Target, an ASCH domain-containing protein from Sphingomonadales: MKEGLLLANNDVLISIEPRFYDSIVSGEKTVELRRRAPRIAPGSRIWLYCKSPVATISAVCELRDSETLPVSDLWRRHGKQLAITKSEFDVYLQNRREATALLLNEVQTLENPVGLAQARSMRLNFQPPQFFMRLHNGCKLTTHLEHAIS

Starting minibinder, 85 residues: SREKFELLTKVLFSRIAELEREGKPLSPDDLQTLDMLIQTIVFSPESEEFYKEMEKELEKMPPKFRKQVEEYLEERVEEYKEEIQ

Modelled complex:
């Protein structure tokens, strides 16, 4: 059967600024804001790349749910969990009628964080995503990450 | 670089054609390579040139298989573009 050529994978890797990464790991930030809904199913694993200078994949969580709402409803409902100021929120979403909240669950830090050089040794052309990339089940990187949890 | 993109694209699509003839699925690592090439297309100032290079390889594929790859590519490009500021 040839249909397996383009099988979907639920794992994603997203890039997070160090300050927001710290907020996610501390539990202060449980909602990630996006201008449009990425195609990520609830229950999907989300691996977190902490951008330079940290430059490591060091945490994993689960997408609990995703909600696309009018901007004012997003702030009212989720503003405290976004870990940003109202001013930052307004600038990020200016001229938008709706945006998407990704509700994060089950955040864990990896016991064995994976640095950028290590990721490249498993995949020669690896580049950290600018905001996200899919990780396919069974590839060398994803398999290593699964072992890095504990 | 443009040369590296062209080489990886040709190698990947040659491997895809081989797997198709053998009735085998694309490996997870090959899918990962495809995703990274798509990121290069989306985020490069030379995106049209990179896209044309990938199209050359796609045109060599059987029509049904080409359609599957094109749909995958369109979905990934749209997802990446939606997050660009």
């Amino acid at each position: 059967m040839k249909e397996g050529l383009l099988l979907a994978n639920n794992d994603v890797l997203i890039s997070i600024e160090p300050r927001f990464y710290d907020s996610i790991v501390s539990g202060e930030k449980t909602v990630e804001l996006r201008r449009r809904a990425p195609r990520i199913a609830p229950g999907s694993r989300i691996w977190l790349y902490c951008k330079s200078p940290v430059a490591t994949i060091s945490a994993v969580c689960e997408l609990r749910d995703s909600e696309t709402l009018p901007v004012s409803d997003l702030w009212r409902r989720h503003g405290k969990q976004l870990a940003i100021t109202k001013s930052e929120f307004d600038v990020y979403l200016q001229n938008r009628r709706e945006a998407t909240a990704l509700l994060l669950n089950e955040v864990q830090t990896l016991e064995n964080p994976v640095g950028l050089a290590q990721a490249r040794s498993m995949r020669l052309n690896f580049q950290p995503p600018q905001f996200f990339m899919r990780l396919h089940n069974g590839c060398k990187l994803t398999t290593h990450l699964e072992h890095a949890i504990s | 670089s443009r040369e590296k993109f062209e080489l990886l694209t040709k190698v990947l699509f040659s491997r895809i054609a081989e797997l198709e003839r053998e009735g085998k699925p694309l490996s997870p690592d090959d899918l990962q390579t495809l995703d990274m090439l798509i990121q290069t297309i989306v985020f490069s100032p030379e995106s049209e040139e990179f896209y044309k290079e990938m199209e050359k390889e796609l045109e060599k594929m059987p029509p049904k298989f080409r359609k599957q790859v094109e749909e995958y590519l369109e979905e990934r490009v749209e997802e990446y573009k939606e997050e660009i500021q």

The site centres on target residues Arg123 to Lys140, a stretch of loops and strand mixing arginines with hydrophobic side chains. The binder meets it mainly through helices 2 and 4. All structures and outcomes here are computed predictions, not measurements. Mutations are always in the binder, and each mutant is made from, and compared with, the best design so far.

## Mutant 1

Problem: Leu8 rests against target Asn125, Glu78 grazes target Arg36, and Glu79 contacts target Phe132 and salt-bridges target Arg134. What do Leu8Trp, Glu78Asn and Glu79Ser do?

Solution: The modelled interface deteriorates, so the starting design stays. No reliable pose emerges. Removing the salt bridge may contribute, but the mutations cannot be separated.

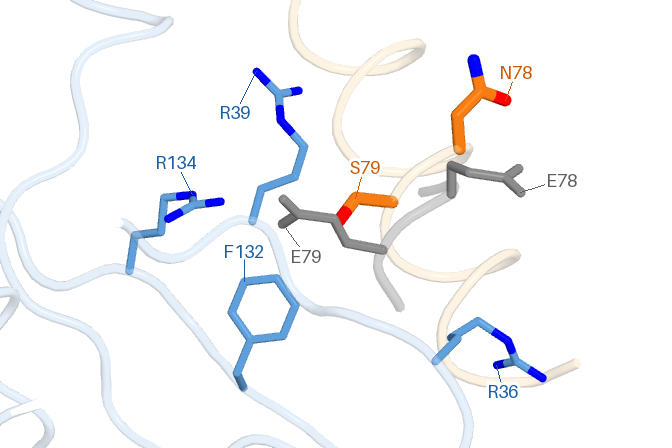
Glu79Ser and Glu78Asn near target Arg36, Phe132 and Arg134, with old side chains gray, new ones orange and target residues blue. Here and below, any dashes link polar atoms that lie close in one sampled model; the text follows the consensus of the predictions, so the two can differ.

## Mutant 2

Problem: What if Glu79Trp alone replaces the acid beside target Phe132 and Arg134?

Solution: This is expected to hurt and is dropped. The binder's placement is uncertain, but a bulky neutral ring plausibly cannot replace a charge pair with arginine.

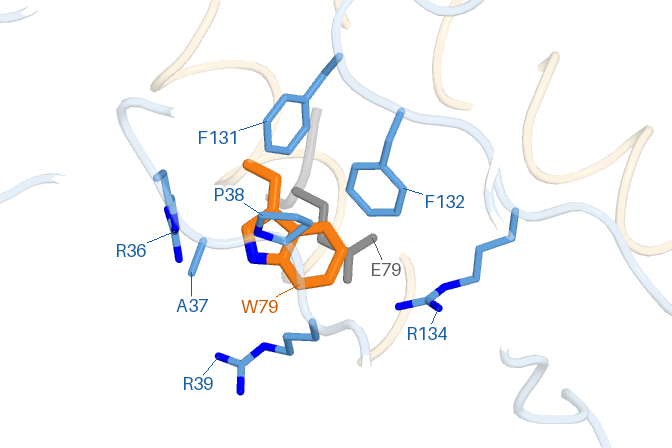
Glu79Trp near target Arg39, Phe132 and Arg134.

## Mutant 3

Problem: Asp35 hydrogen-bonds to target His136, while Arg76 sits near the similarly charged target Arg134. How do Asp35Glu and Arg76Pro fare?

Solution: The modelled interface improves, and both are kept. Glu35 contacts target Met133 and reaches both the backbone and charge of target Arg134, which Pro76 also touches. Binder Gln39 gains a hydrogen bond to the target Phe132 backbone, though binder Asp29 and Glu79 lose salt bridges. Glutamate's extra reach may matter, but neither mutation is isolated.

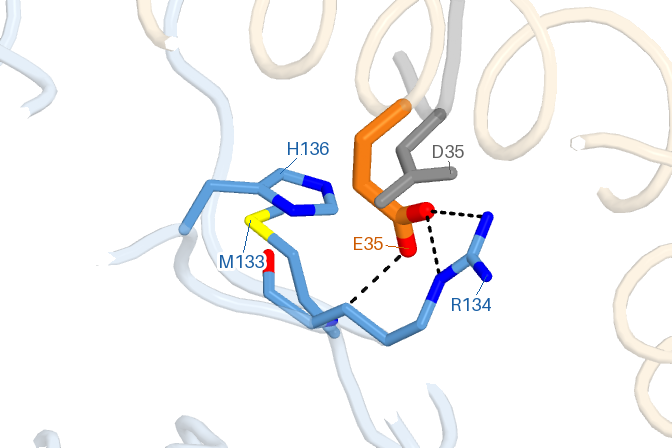
Asp35Glu near target Met133, Arg134 and His136.

## Mutant 4

Problem: Lys4 touches target Asn125 and Gln127; Met36 lies against target Arg123, Phe126, Gln127 and Met133; Ile84 has no consistent partner. What follows from Lys4Gln, Met36Gln and Ile84Leu?

Solution: Together they are expected to help, and all carry forward. Gln36 hydrogen-bonds to target Arg123 and the backbone of target Leu124 and Asn125, while Gln4 and Leu84 make only glancing contacts. An amide may suit this loop's exposed backbone better than methionine, though the credit belongs to the set.

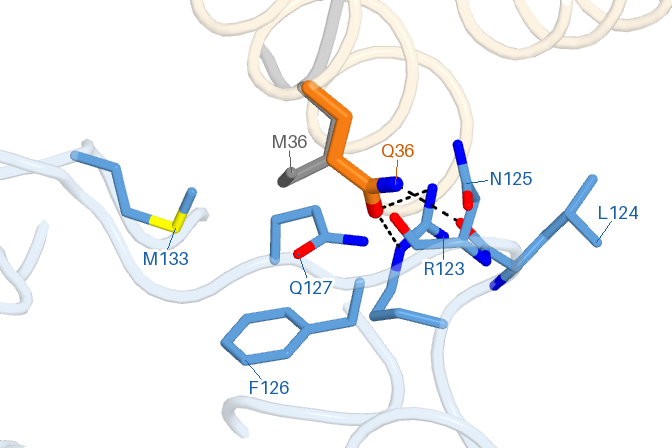
Met36Gln near target Arg123, Leu124 and Asn125.

## Mutant 5

Problem: Gln4 skims target Asn125 and Gln127, Glu35 contacts target Met133 and bonds to the target Arg134 backbone, and Leu84 brushes target Phe131. What do Gln4Lys, Glu35Asp and Leu84Ile do?

Solution: The modelled interface deteriorates sharply, and none is kept. Asp35 still touches target Arg134 but loses the backbone bond and target Met133. Lys4 meets target Gln127, and Ile84 lacks a partner. The shorter acid is a likely, though unproven, cause.

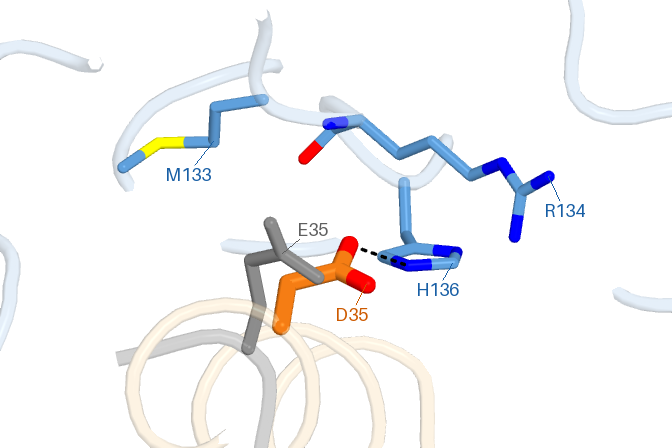
Glu35Asp near target Met133, Arg134 and His136.

## Mutant 6

Problem: Asp29 salt-bridges target Arg123, touches target Cys139 and bonds to the target Lys140 backbone. Glu83 lies against target Phe131 and Phe132. How do Asp29Ser and Glu83Tyr fare?

Solution: The pair is expected to hurt greatly and is discarded. There is no dependable pose to inspect. Serine lacks aspartate's charge and reach, a plausible cost, but tyrosine may contribute too.

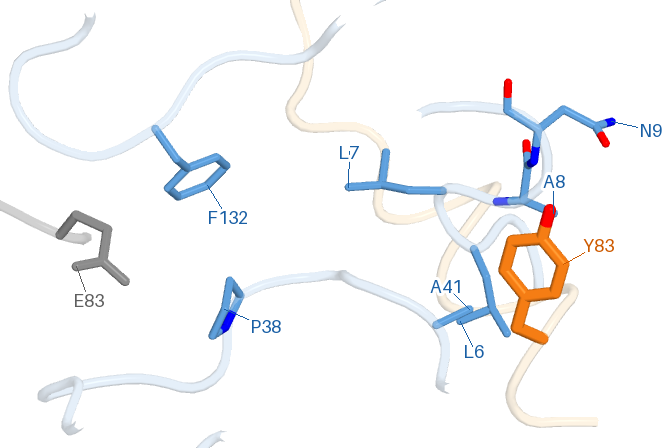
Glu83Tyr, overlaid on the earlier design's pose, near target Leu6, Pro38 and Phe132.

## Mutant 7

Problem: Pro28 nestles against target Gly138 and Cys139, and Leu84 grazes target Phe131. What happens with Pro28Leu and Leu84Ile?

Solution: The modelled interface deteriorates severely, so both are dropped. No trustworthy pose is found. Compact proline may shape the start of helix 2 to fit this loop, although an effect of Ile84 cannot be excluded.

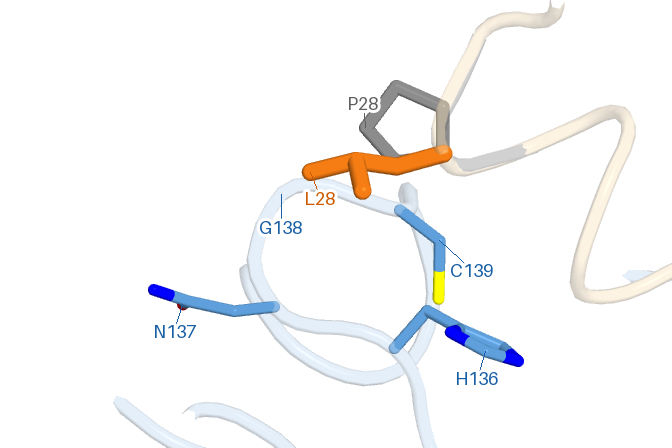
Pro28Leu, overlaid on the earlier design's pose, near target Gly138 and Cys139.

## Mutant 8

Problem: Glu35 lies along target Met133 and Arg134, bonding to the latter's backbone. What does Glu35Trp do?

Solution: It is expected to hurt badly, and Glu35 stays. The mutant cannot be placed reliably. Taken with the aspartate result, this suggests the position needs a slim polar side chain of sufficient length.

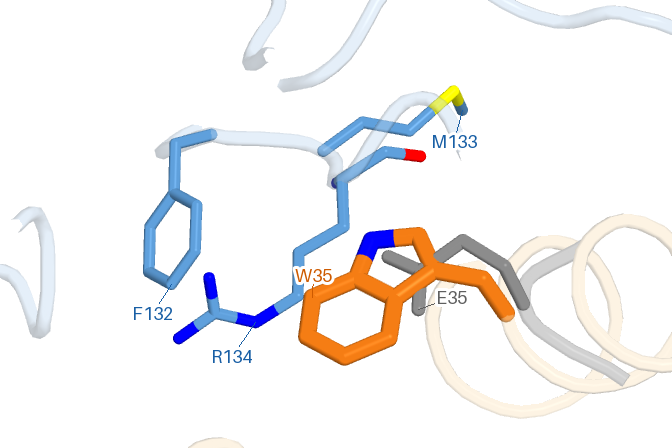
Glu35Trp near target Phe132, Met133 and Arg134.

## Mutant 9

Problem: Pro76, in helix 4, touches target Arg134. What is the effect of Pro76Arg?

Solution: The modelled interface improves, and arginine is kept. Arg76 lies against target Arg134 despite their like charges, and binder Gln36 loses its bond to target Asn125, so the contacts do not explain the gain. Removing proline probably steadies the helix. In hindsight, Glu35 likely drives the gain in mutant 3.

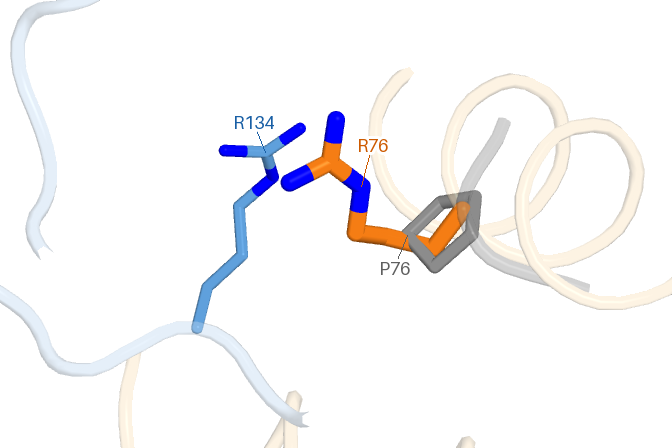
Pro76Arg beside target Arg134.

## Mutant 10

Problem: Phe43 rests on target Gln130 and Phe131. Terminal Gln85 touches target Arg36 and bonds through its own backbone to target Arg96. What do Phe43Tyr and Gln85Met do?

Solution: They are expected to hurt, and neither stays. Tyr43 keeps the same partners, whereas Met85 only skims target Arg35 and Arg96. Weakened terminal contacts may be responsible, or the added hydroxyl may fit poorly.

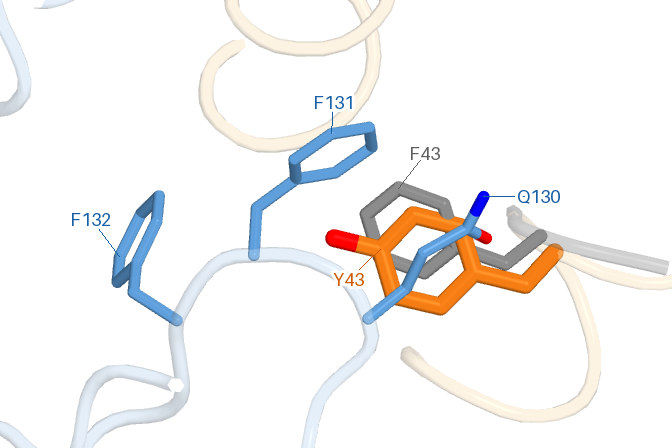
Phe43Tyr near target Gln130, Phe131 and Phe132.

## Mutant 11

Problem: Glu83, late in helix 4, contacts target Phe132. How does Glu83Gln fare?

Solution: This mutation is expected to help and carries forward. Gln83 touches both target Phe131 and Phe132, while binder Tyr80 gains contact with target Met133 and a bond to the target Arg134 backbone. A neutral amide is probably easier to bury beside aromatic rings than a charged acid.

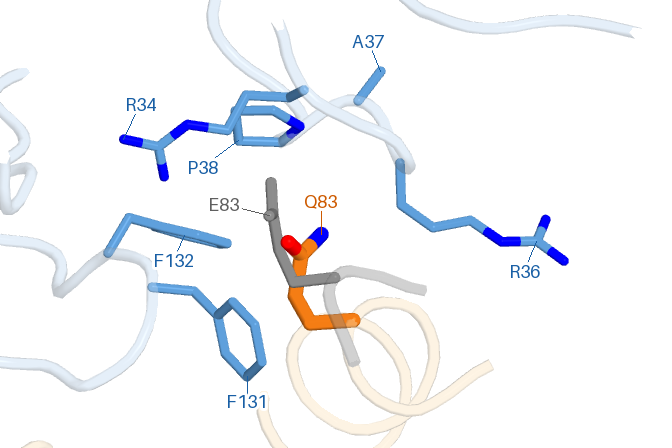
Glu83Gln near target Arg36, Phe131 and Phe132.

## Mutant 12

Problem: Phe43, in helix 2, leans on target Phe131. What happens with Phe43Pro?

Solution: The modelled interface holds about level, and Phe43 stays. Pro43 merely brushes target Gln130. Binder Tyr80 loses packing, but new contacts with target Leu5, Leu6 and Asn137 may compensate. The ring at 43 appears dispensable.

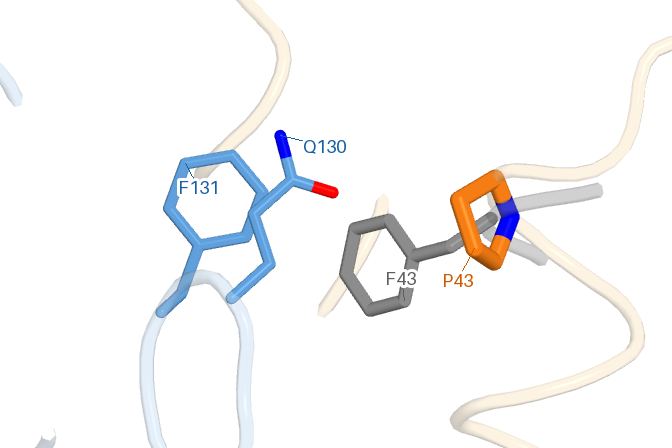
Phe43Pro near target Gln130 and Phe131.

## Mutant 13

Problem: Leu31 touches target His136, Leu34 has no lasting target contact, and the Gln85 backbone bonds to target Arg96. What follows from Leu31Ile, Leu34Ser and Gln85Met?

Solution: The modelled interface deteriorates, and the set is dropped. Ile31 retains its partner, while the Met85 backbone bonds to target Arg36 instead. Serine may weaken the binder's own packing. Met85 also appears in mutant 10, but is isolated in neither.

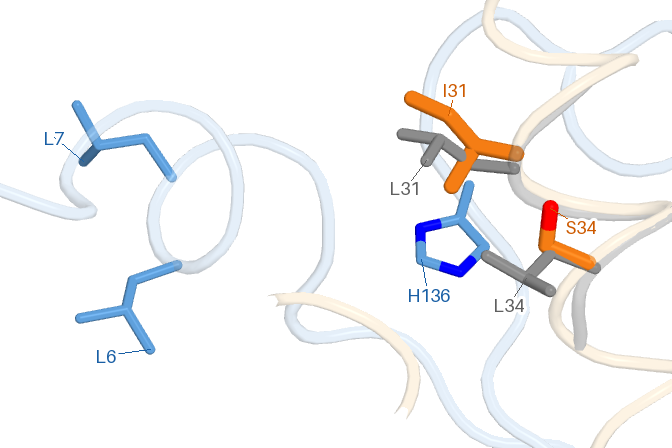
Leu31Ile and Leu34Ser near target Leu6, Leu7 and His136.

## Mutant 14

Problem: Ser47, in helix 3, has no regular target partner. What does Ser47Gly do?

Solution: Little change is predicted, and serine stays. Gly47 is likewise out of contact, which probably explains the indifference.

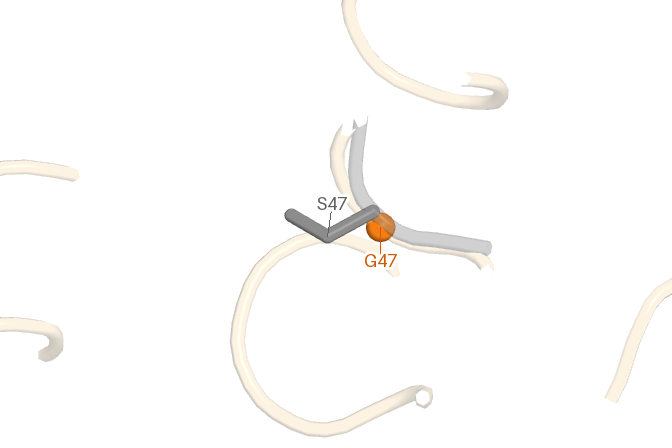
Ser47Gly, with no target residue near enough to draw.

## Mutant 15

Problem: Asp29 links target Arg123, Cys139 and Lys140, and Arg76 flanks target Arg134. How do Asp29Ser and Arg76Lys fare?

Solution: The modelled interface deteriorates steeply, so neither is retained. Lys76 keeps arginine's contact, but Ser29 loses the salt bridge and hydrogen bonds, only grazing target Arg123 and Cys139. With mutant 6, this points to Asp29 as an anchor, though neither mutant changes it alone.

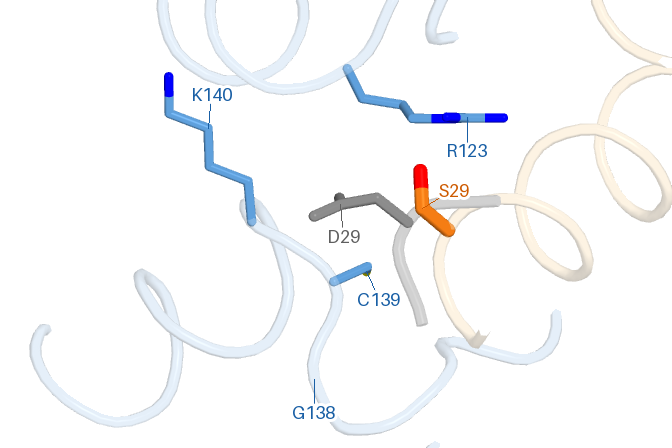
Asp29Ser near target Arg123, Cys139 and Lys140.

## Mutant 16

Problem: Leu7, in helix 1, sits against target Leu124. What is the effect of Leu7Ala?

Solution: It is expected neither to help nor to hurt, and leucine stays. Ala7 lightly touches target Leu124 and Asn125, suggesting that the larger side chain adds little here.

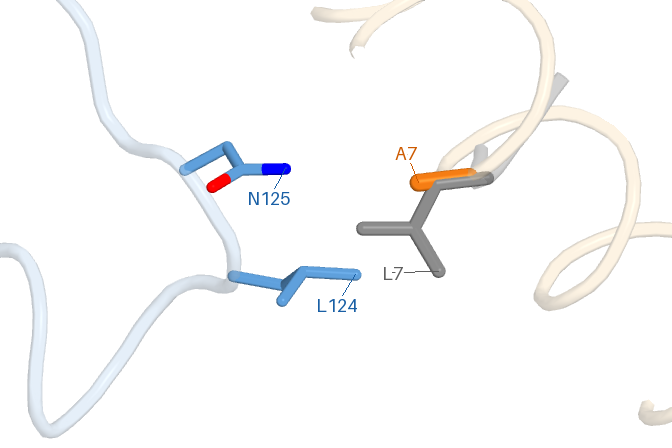
Leu7Ala near target Leu124 and Asn125.

## Mutant 17

Problem: Glu71, in helix 4, makes no persistent target contact. What does the charge reversal Glu71Lys do?

Solution: The prediction is essentially unchanged, so glutamate remains. Lys71 forms a salt bridge with target Glu3, but such a peripheral pair may gain little in competition with water.

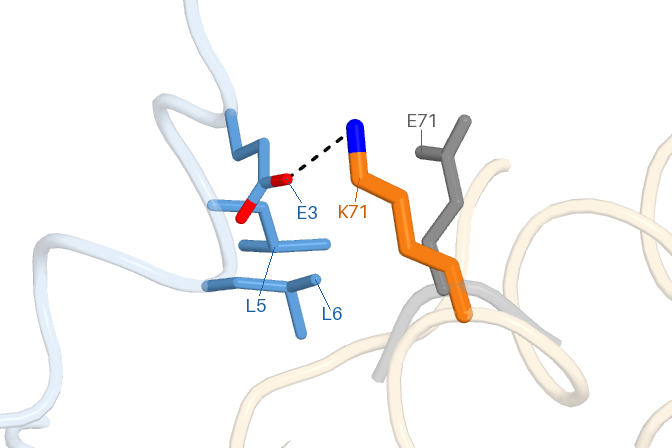
Glu71Lys near target Glu3, Leu5 and Leu6.

## Mutant 18

Problem: Glu75 brushes target Leu5, and Gln83 contacts target Phe131 and Phe132. What happens with Glu75Ile and Gln83Tyr?

Solution: They are expected to hurt and are not kept. Ile75 meets target Met1, and Tyr83 retains both phenylalanines, but binder Gln4, Glu79 and Tyr80 each lose a contact. Tyrosine's bulk may displace its neighbours, though Ile75 could also be responsible.

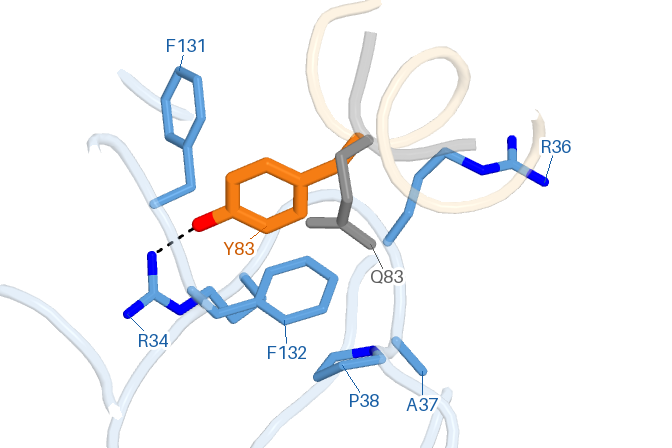
Gln83Tyr near target Arg36, Phe131 and Phe132.

## What the predictions favor

The best design overall is mutant 11: SREQFELLTKVLFSRIAELEREGKPLSPDDLQTLEQLIQTIVFSPESEEFYKEMEKELEKMPPKFRKQVEEYLEERVEEYKEQLQ

It carries Lys4Gln, Asp35Glu, Met36Gln, Glu83Gln and Ile84Leu, and its modelled interface is confidently predicted and far better than the starting one.

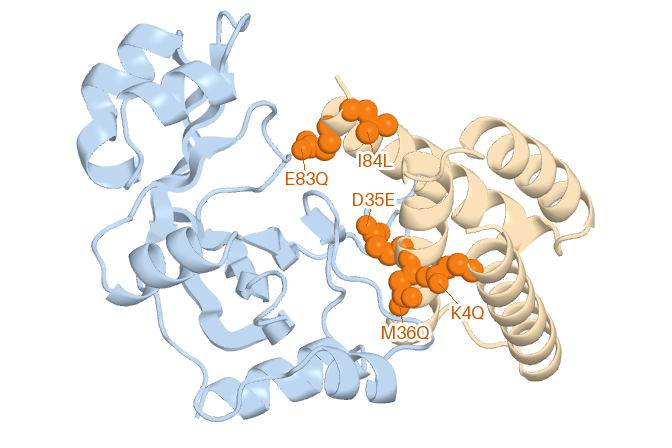
The final complex, with the target pale blue, the binder pale orange and side chains that differ from the start as orange spheres.

On binder helix 2, the predictions favor polar side chains that reach the target's arginines and exposed backbone. These are aspartate at 29 for target Arg123 and Lys140, glutamate at 35 beside target Arg134, and glutamine at 36 for target Arg123 and Leu124. Binder Gln32 and Gln39 add bonds to the target backbone but are untested, and compact binder Pro28 fits against target Gly138 and Cys139.

On binder helix 4, they favor helix-friendly arginine at 76, an acid at 79 facing target Arg134, and neutral glutamine at 83 against target Phe131 and Phe132, with binder Tyr80 and Leu84 packing alongside.

Single mutations argue against tryptophan at 35 or 79, proline at 76 and glutamate at 83. Combined mutations argue, less directly, against leucine at 28, serine at 29, aspartate at 35, tyrosine at 83 and methionine at 85.